Student: Which surface does this minibinder cover? Its target is a bacterial STAS/SEC14 domain-containing protein.

Target sequence: MTNTTPDQLNDKKTTTTLETDLGTFYITGGILMLEAKEDTFISFKTGLPTLLKLSQIMGTRPVVYISHRINSYSVDPTDYKILEKIPTLKGIAVVNTNPNGIQSAKLEKIFFKKPFKIFTDLEIARKWATTLLES

Starting binder: SEKALVKQILQMFKIAQEEEGGSITEEEIEELAEELLQYPPKFRNKILERAVKLIQEGYSVKEAVEKAIEEVEAE

Computed backbone of the complex, before any changes:
Amino acid sequence: MTNTTPDQLNDKKTTTTLETDLGTFYITGGILMLEAKEDTFISFKTGLPTLLKLSQIMGTRPVVYISHRINSYSVDPTDYKILEKIPTLKGIAVVNTNPNGIQSAKLEKIFFKKPFKIFTDLEIARKWATTLLES
Amino acid sequence: SEKALVKQILQMFKIAQEEEGGSITEEEIEELAEELLQYPPKFRNKILERAVKLIQEGYSVKEAVEKAIEEVEAE
């Protein structure tokens, strides 16, 4: 049973889950990690209900988004120009072990002007995100 | 601040519309945010959730928020 309030999400050791149409978000402190559903198309418009919920939960708290790509799905890379306008979004990490997925993420990086980094190890990505939130 | 968050949400709504041209102005965002702040947070959240659905159906941001207020108040 998860009756989490916004204040309780400030605990860096506590992970809260949020089920969305895009997939499952794992929220730990200011780190928002998504594991998207298979064959999901992620765009700013299809994600707007999820973005609203995340905004209501996080408020104006600085955040880092981790895309943990364990399933096949597609992203509209032109939406990164929109995401970079969100003041509280400090950066994006992509975690993928598939070589083709890593190459795709490198192309996505070109569209995002804030910190964007690609990893093959989730815990390394989490450490990077923590460092970014502390800077 | 609560106002800063509401304005950020309305800016996201504006971006989601892209450029229907029926774009909401910064003054209108300010006015809508001030109006939304008059509601308790739970009520305001319901209004915003309803407005997102209306935006996805093709309503402009201003129309969606105004219609969402009416609909949530009628409940």
């Amino acid at each position: 049973m998860t009756n989490t309030t916004p204040d309780q999400l400030n605990d860096k050791k506590t992970t809260t889950t949020l089920e969305t149409d895009l997939g499952t978000f794992y929220i730990t402190g200011g780190i928002l990690m998504l594991e998207a559903k298979e064959d999901t198309f992620i765009s700013f418009k299809t994600g707007l209900p999820t973005l609203l919920k995340l905004s209501q939960i996080m408020g104006t708290r600085p955040v880092v988004y981790i895309s943990h790509r364990i399933n096949s799905y597609s992203v509209d890379p032109t939406d990164y120009k929109i995401l970079e306008k969100i003041p509280t979004l400090k950066g994006i990490a992509v975690v993928n072990t598939n070589p083709n997925g890593i190459q795709s993420a490198k192309l996505e990086k070109i569209f995002f002007k804030k910190p964007f980094k690609i990893f093959t190890d989730l815990e390394i990505a989490r450490k990077w995100a923590t460092t970014l939130l502390e800077s | 601040s609560e106002k800063a968050l509401v304005k950020q949400i309305l800016q996201m709504f504006k971006i989601a519309q892209e450029e229907e041209g029926g774009s909401i102005t910064e003054e209108e965002i300010e006015e809508l945010a001030e109006e939304l702040l008059q509601y308790p947070p739970k009520f305001r959240n319901k209004i915003l959730e309803r407005a997102v659905k209306l935006i996805q159906e093709g309503y402009s941001v201003k129309e969606a928020v105004e219609k969402a207020i009416e609909e949530v108040e009628a409940e």

Tutor: Mainly a helical stretch of the target from F44 to Q56, along with nearby G59 and I82. Binder helices 1 and 3 lie against it. All the structures and binding effects here are predicted by a model, not measured in a laboratory.

Student: The first trial is L48V, in binder helix 3. What happens?

Tutor: Computed binding goes down. Valine still meets target L52, as leucine does, but binder I9 loses touch with target S55. The shorter side chain may fill the space less well. The starting design remains the parent sequence, the best so far, on which each trial is built and against which it is judged.

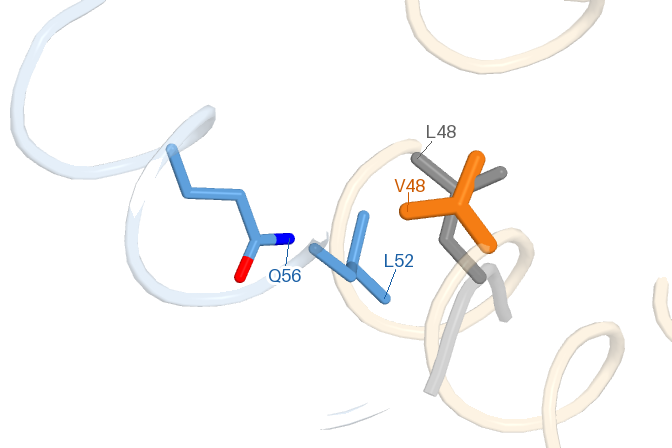
Binder swap L48V beside target L52 and Q56, with the old side chain gray, the new one orange and target residues blue. Throughout, dashed lines are the polar contacts of just the one model drawn; the text counts only contacts that most of the models share.

Student: What about A16E, in helix 1?

Tutor: It ranks worse and is dropped. The small alanine sits against target F44 and L48. Glutamate keeps F44 but trades L48 for K45, while binder Q8 picks up target P87. A charged group probably suits this hydrophobic spot poorly, even with a lysine nearby.

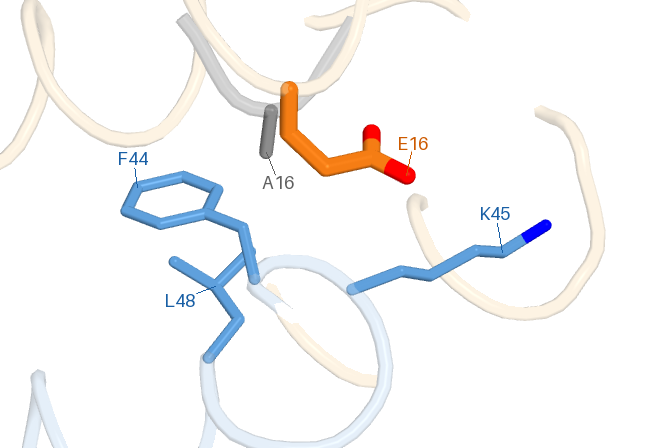
Binder swap A16E with target F44, K45 and L48.

Student: And L48H in the binder?

Tutor: That is predicted to be deleterious. Histidine still reaches target L52, but binder E49 no longer does. A flat, polar ring seems a poor substitute for leucine against a greasy side chain, so leucine stays.

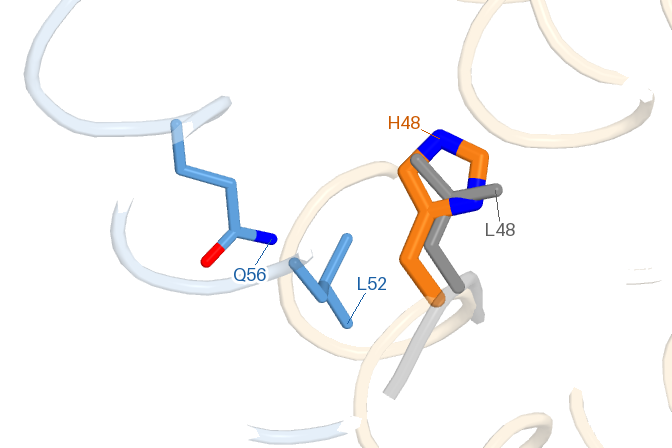
Binder swap L48H near target L52 and Q56.

Student: How do L48N, I55Y and Q56I fare together?

Tutor: Predicted binding is weaker, so none is kept. Asparagine stays against target L52, tyrosine leans on target L48 where isoleucine only grazes it, and the new I56 retains target P49. Losing the binder's leucine may hurt again, but this trial cannot separate the swaps.

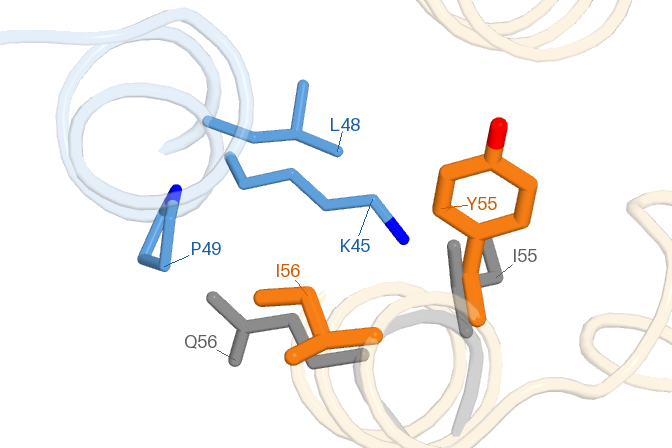
Binder swaps Q56I and I55Y with target K45, L48 and P49.

Student: Next come F13E, I15V and E49P.

Tutor: This variant is far less likely to bind, by the model, which cannot place it reliably. In the parent sequence, F13 touches target L48, I15 touches target F44 and I82, and E49 touches target L52. Adding charge, trimming a hydrophobic side chain and putting proline in a helix could each do harm.

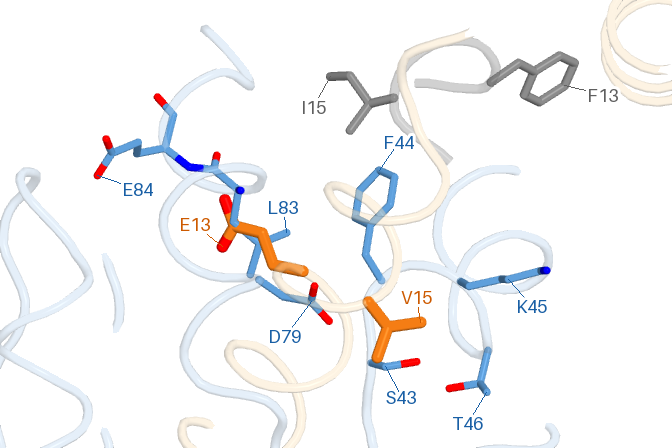
Binder swaps I15V and F13E, laid onto the parent sequence's pose, with target residues including F44, K45 and L83.

Student: What does M12V do in helix 1?

Tutor: The design ranks worse, and methionine stays. Both side chains contact target L51, so the contacts offer no clear explanation. Valine may simply be too small to fill the space.

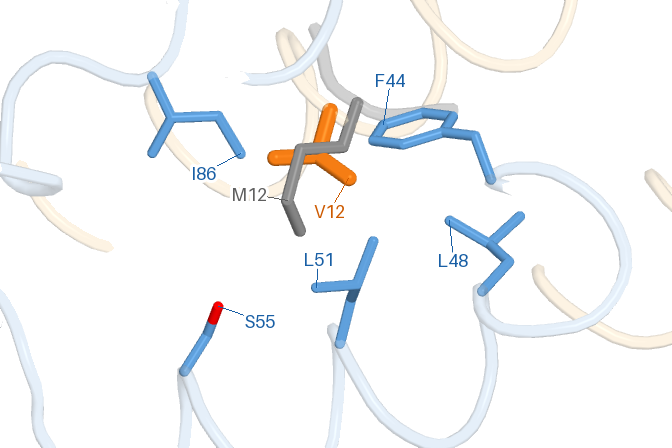
Binder swap M12V among target F44, L48, L51, S55 and I86.

Student: And I15L, on the same helix?

Tutor: Computed binding goes up. Leucine keeps isoleucine's contacts with target F44 and I82 and also reaches target K85. It branches farther from the backbone, which may help it meet the lysine's hydrocarbon stem, and it generally suits helices better. The parent sequence now carries I15L.

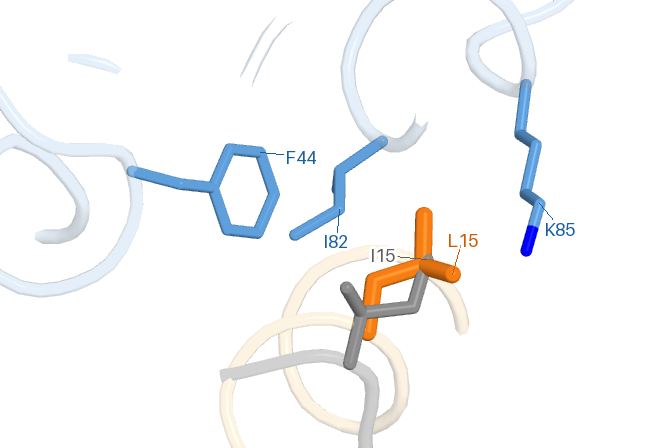
Binder swap I15L with target F44, I82 and K85.

Student: What comes of L48I, V52L and Q56E in helix 3?

Tutor: Predicted binding is much weaker, and they are discarded. Binder positions 48 and 52 keep their partners, but E56 only brushes target P49, which glutamine rests against. Binder A16 also loses target L48, and binder E49 loses target L52. Reshaped side chains may shift the fit of both helices, though no single swap can be blamed.

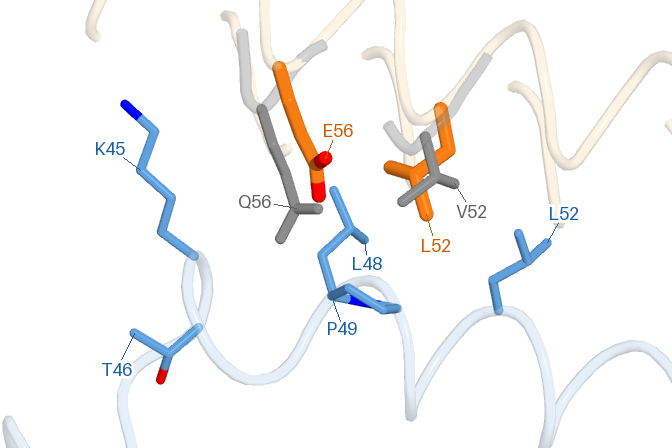
Binder swaps V52L and Q56E with target K45, T46, L48, P49 and L52.

Student: How about Q8F, E66L and K67R?

Tutor: The set is predicted to be neutral, leaving the parent sequence unchanged. Glutamine only skims the target, whereas F8 settles against target S55, T60, I86, P87 and T88. Binder M12 gains target F44 and I86 too. The other swaps, in helix 4, make no lasting contact. The contacts don't explain why this extra packing brings no gain.

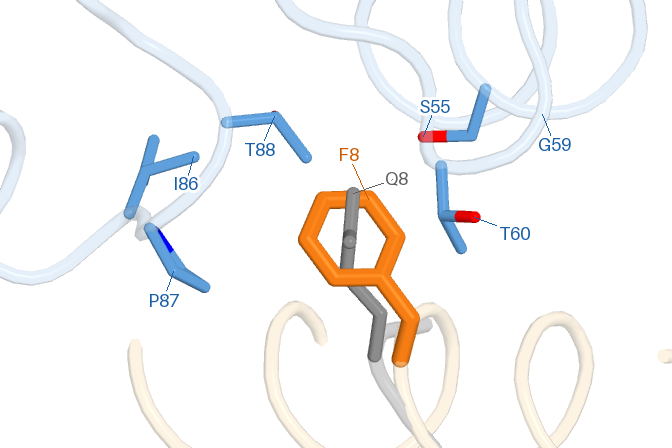
Binder swap Q8F with target S55, G59, T60, I86, P87 and T88.

Student: What does I55W do by itself?

Tutor: It ranks far worse and is dropped. Isoleucine grazes target L48, while tryptophan lies against target K45. Binder L15 loses target F44, binder A16 loses target L48, and binder Q56 loses target P49. Binder Q8 and M12 gain contacts, but the bulky ring appears to wedge the binder out of its earlier fit.

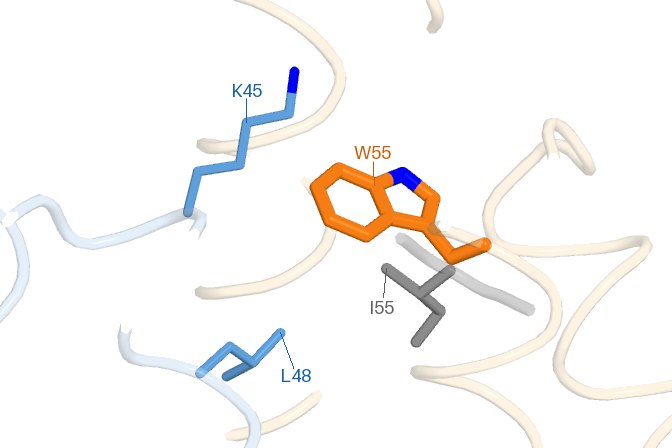
Binder swap I55W beside target K45 and L48.

Student: And the combination of I9M, A16E and V52R?

Tutor: Computed binding goes down sharply, and no dependable arrangement emerges. In the parent sequence, I9 meets target L52 and S55, A16 meets target F44 and L48, and V52 meets target L48, P49 and L52. A16E already ranks worse alone, and arginine plausibly adds trouble by bringing bulk and charge into a hydrophobic patch.

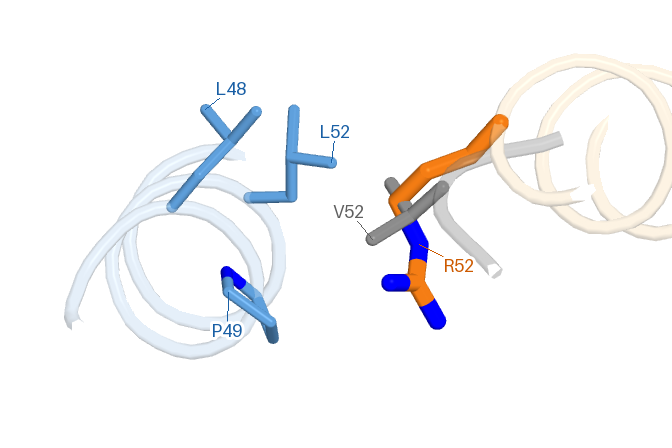
Binder swap V52R with target L48, P49 and L52.

Student: Where do L15F, I55E and Q56L leave things?

Tutor: They rank about level with the parent sequence, which stands. F15 keeps target F44, I82 and K85, E55 still just skims target L48, and L56 adds target K45 to P49. Binder Q8 gains target P87, and binder M12 gains target F44. These positions seem to allow some variety, although opposing effects could be cancelling.

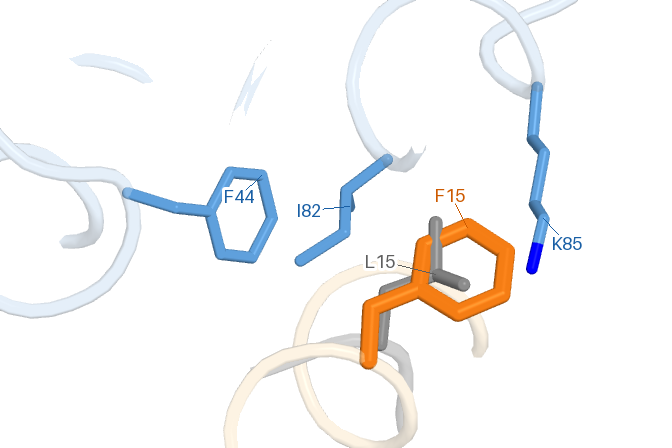
Binder swap L15F with target F44, I82 and K85.

Student: What about E20D, N45H and I55K?

Tutor: Together they are predicted to be strongly deleterious. Binder position 20, in a loop, has no stable partner either way. Histidine meets target Q56 as asparagine does, and K55 gives up the light touch on target L48. Binder E18 even gains a salt bridge with target K45. These contacts don't account for so large a drop, and none of the swaps is kept.

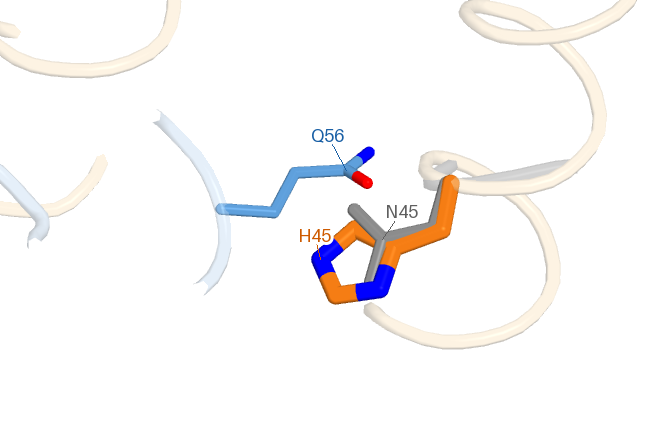
Binder swap N45H beside target Q56.

Student: And E49D, in helix 3?

Tutor: Predicted binding is essentially unchanged, so glutamate stays. It rests against target L52, whereas the shorter aspartate only brushes target L52 and Q56. That contact apparently contributes little.

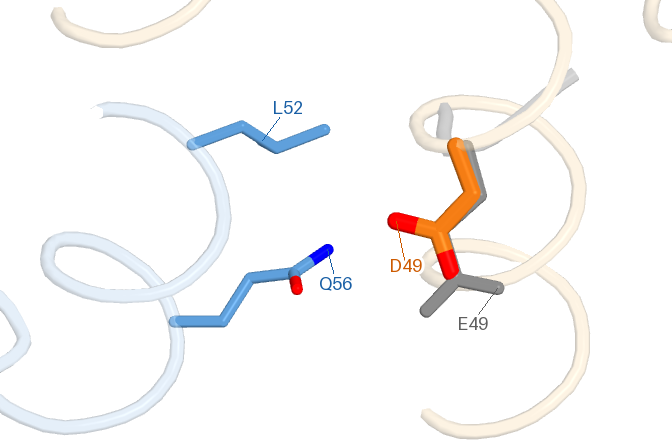
Binder swap E49D near target L52 and Q56.

Student: How does Q8V do?

Tutor: By the model, it is less likely to bind, and it is set aside. Glutamine lightly touches target S55, G59, T60 and T88. Valine instead meets target K85 and I86, and binder I9 loses target S55. This suggests that helix 1 shifts, and that hydrophobicity alone is not enough here.

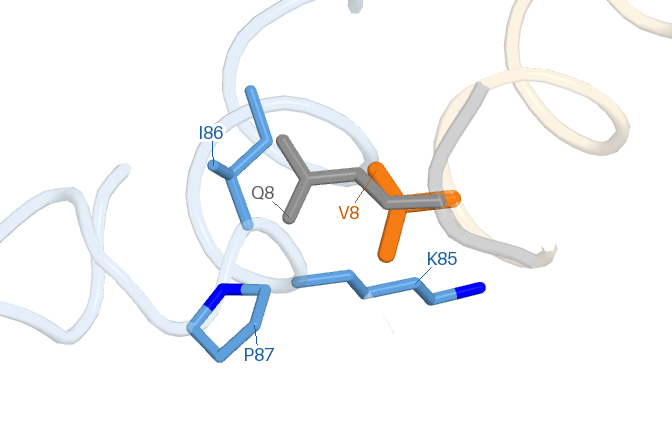
Binder swap Q8V, with the old binder laid onto the new pose, near target K85, I86 and P87.

Student: What happens with Q8F, M12I and G58D?

Tutor: Predicted binding is stronger, and all three join the parent sequence. F8 again nestles against target S55, T60, I86, P87 and T88, while I12 keeps methionine's contact with target L51. In a binder loop, D58 forms a salt bridge with target K45, where glycine has no partner. Binder I55 closes on target L48, though binder L5 loses target S55.

Student: Can one swap take the credit?

Tutor: No. The new charge pair is a plausible contributor, but none of these swaps is tested alone, and the earlier set containing Q8F is predicted to be neutral.

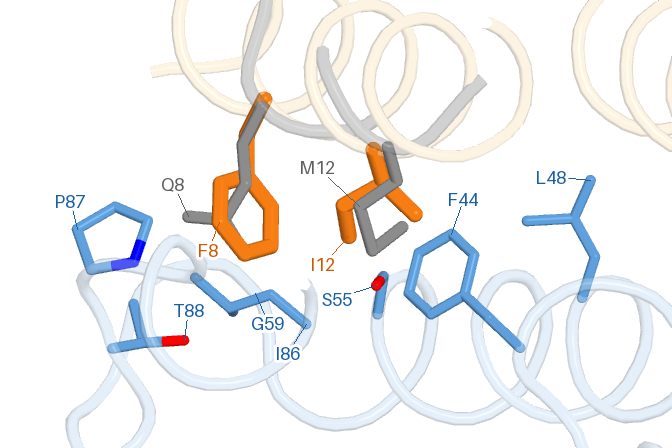
Binder swaps Q8F and M12I with target F44, L48, S55, G59, I86, P87 and T88.

Student: What about E19D, E30D and E66L?

Tutor: Computed binding holds about steady, and they are not adopted. These binder positions lie in a loop, helix 2 and helix 4. None has a consistent target contact before or after, which probably explains the indifference.

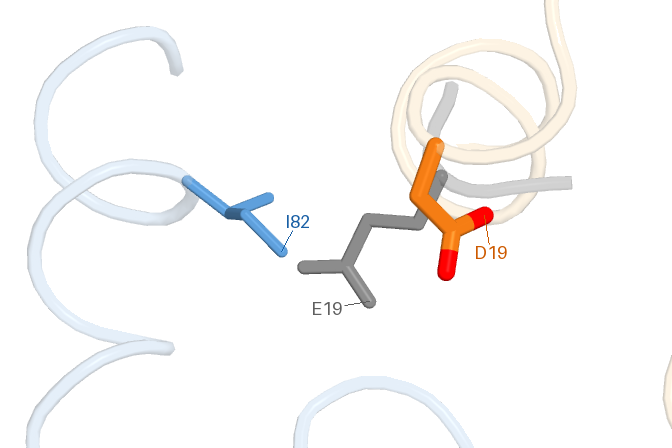
Binder swap E19D with target I82.

Student: And A4S, F13R and V52A?

Tutor: The variant ranks far worse, and the model finds no convincing placement for it. In the parent sequence, A4 just grazes target T60, F13 lightly touches target L48 and L52, and V52 sits against target L48, P49 and L52. Shrinking the valine may leave a gap, and arginine brings charge beside the leucines, but their effects cannot be told apart.

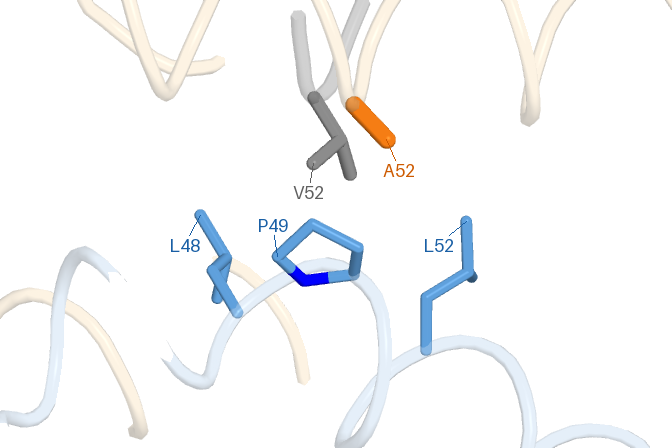
Binder swap V52A, laid onto the parent sequence's pose, with target L48, P49 and L52.

Student: Which design comes out best overall?

Tutor: The one carrying Q8F, M12I, I15L and G58D, which ranks far better than the start. Its interface is confidently predicted and also includes a salt bridge from binder E18 to target K85, and hydrogen bonds from binder N45 to target Q56 and from binder Q56 to the backbone of target K45.

Final binder: SEKALVKFILQIFKLAQEEEGGSITEEEIEELAEELLQYPPKFRNKILERAVKLIQEDYSVKEAVEKAIEEVEAE

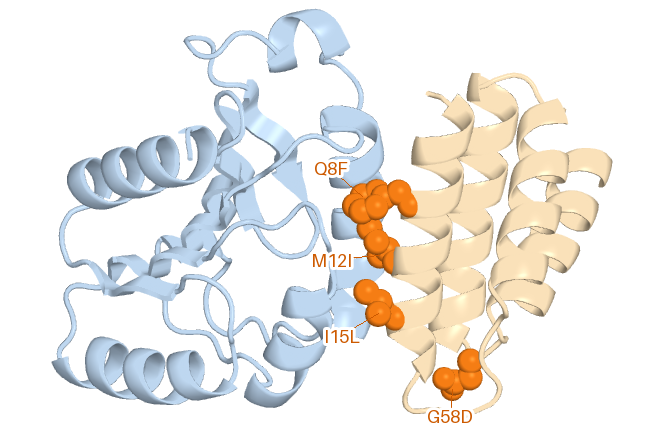
The whole final complex, with the target pale blue, the binder pale orange and side chains that differ from the start as orange spheres.

Student: So what does this target want from a binder?

Tutor: The predictions favor well-fitted hydrophobic side chains over target F44, L48, P49, L51 and L52. On the binder, that means leucine at 15, a small alanine at 16, leucine at 48 and valine at 52, although 52 is only ever changed alongside other positions. They also favor, as a group, phenylalanine at binder 8 against the target loop around P87, isoleucine at 12, and aspartate at 58 facing target K45.

They disfavor valine at binder 8, 12 or 48, histidine at 48, glutamate at 16 and especially tryptophan at 55. Combinations that put a charge at binder 13 or 52 also fare very badly. The pattern suggests keeping the center snug and nonpolar, with acidic side chains at the rim, where they can reach the target's lysines.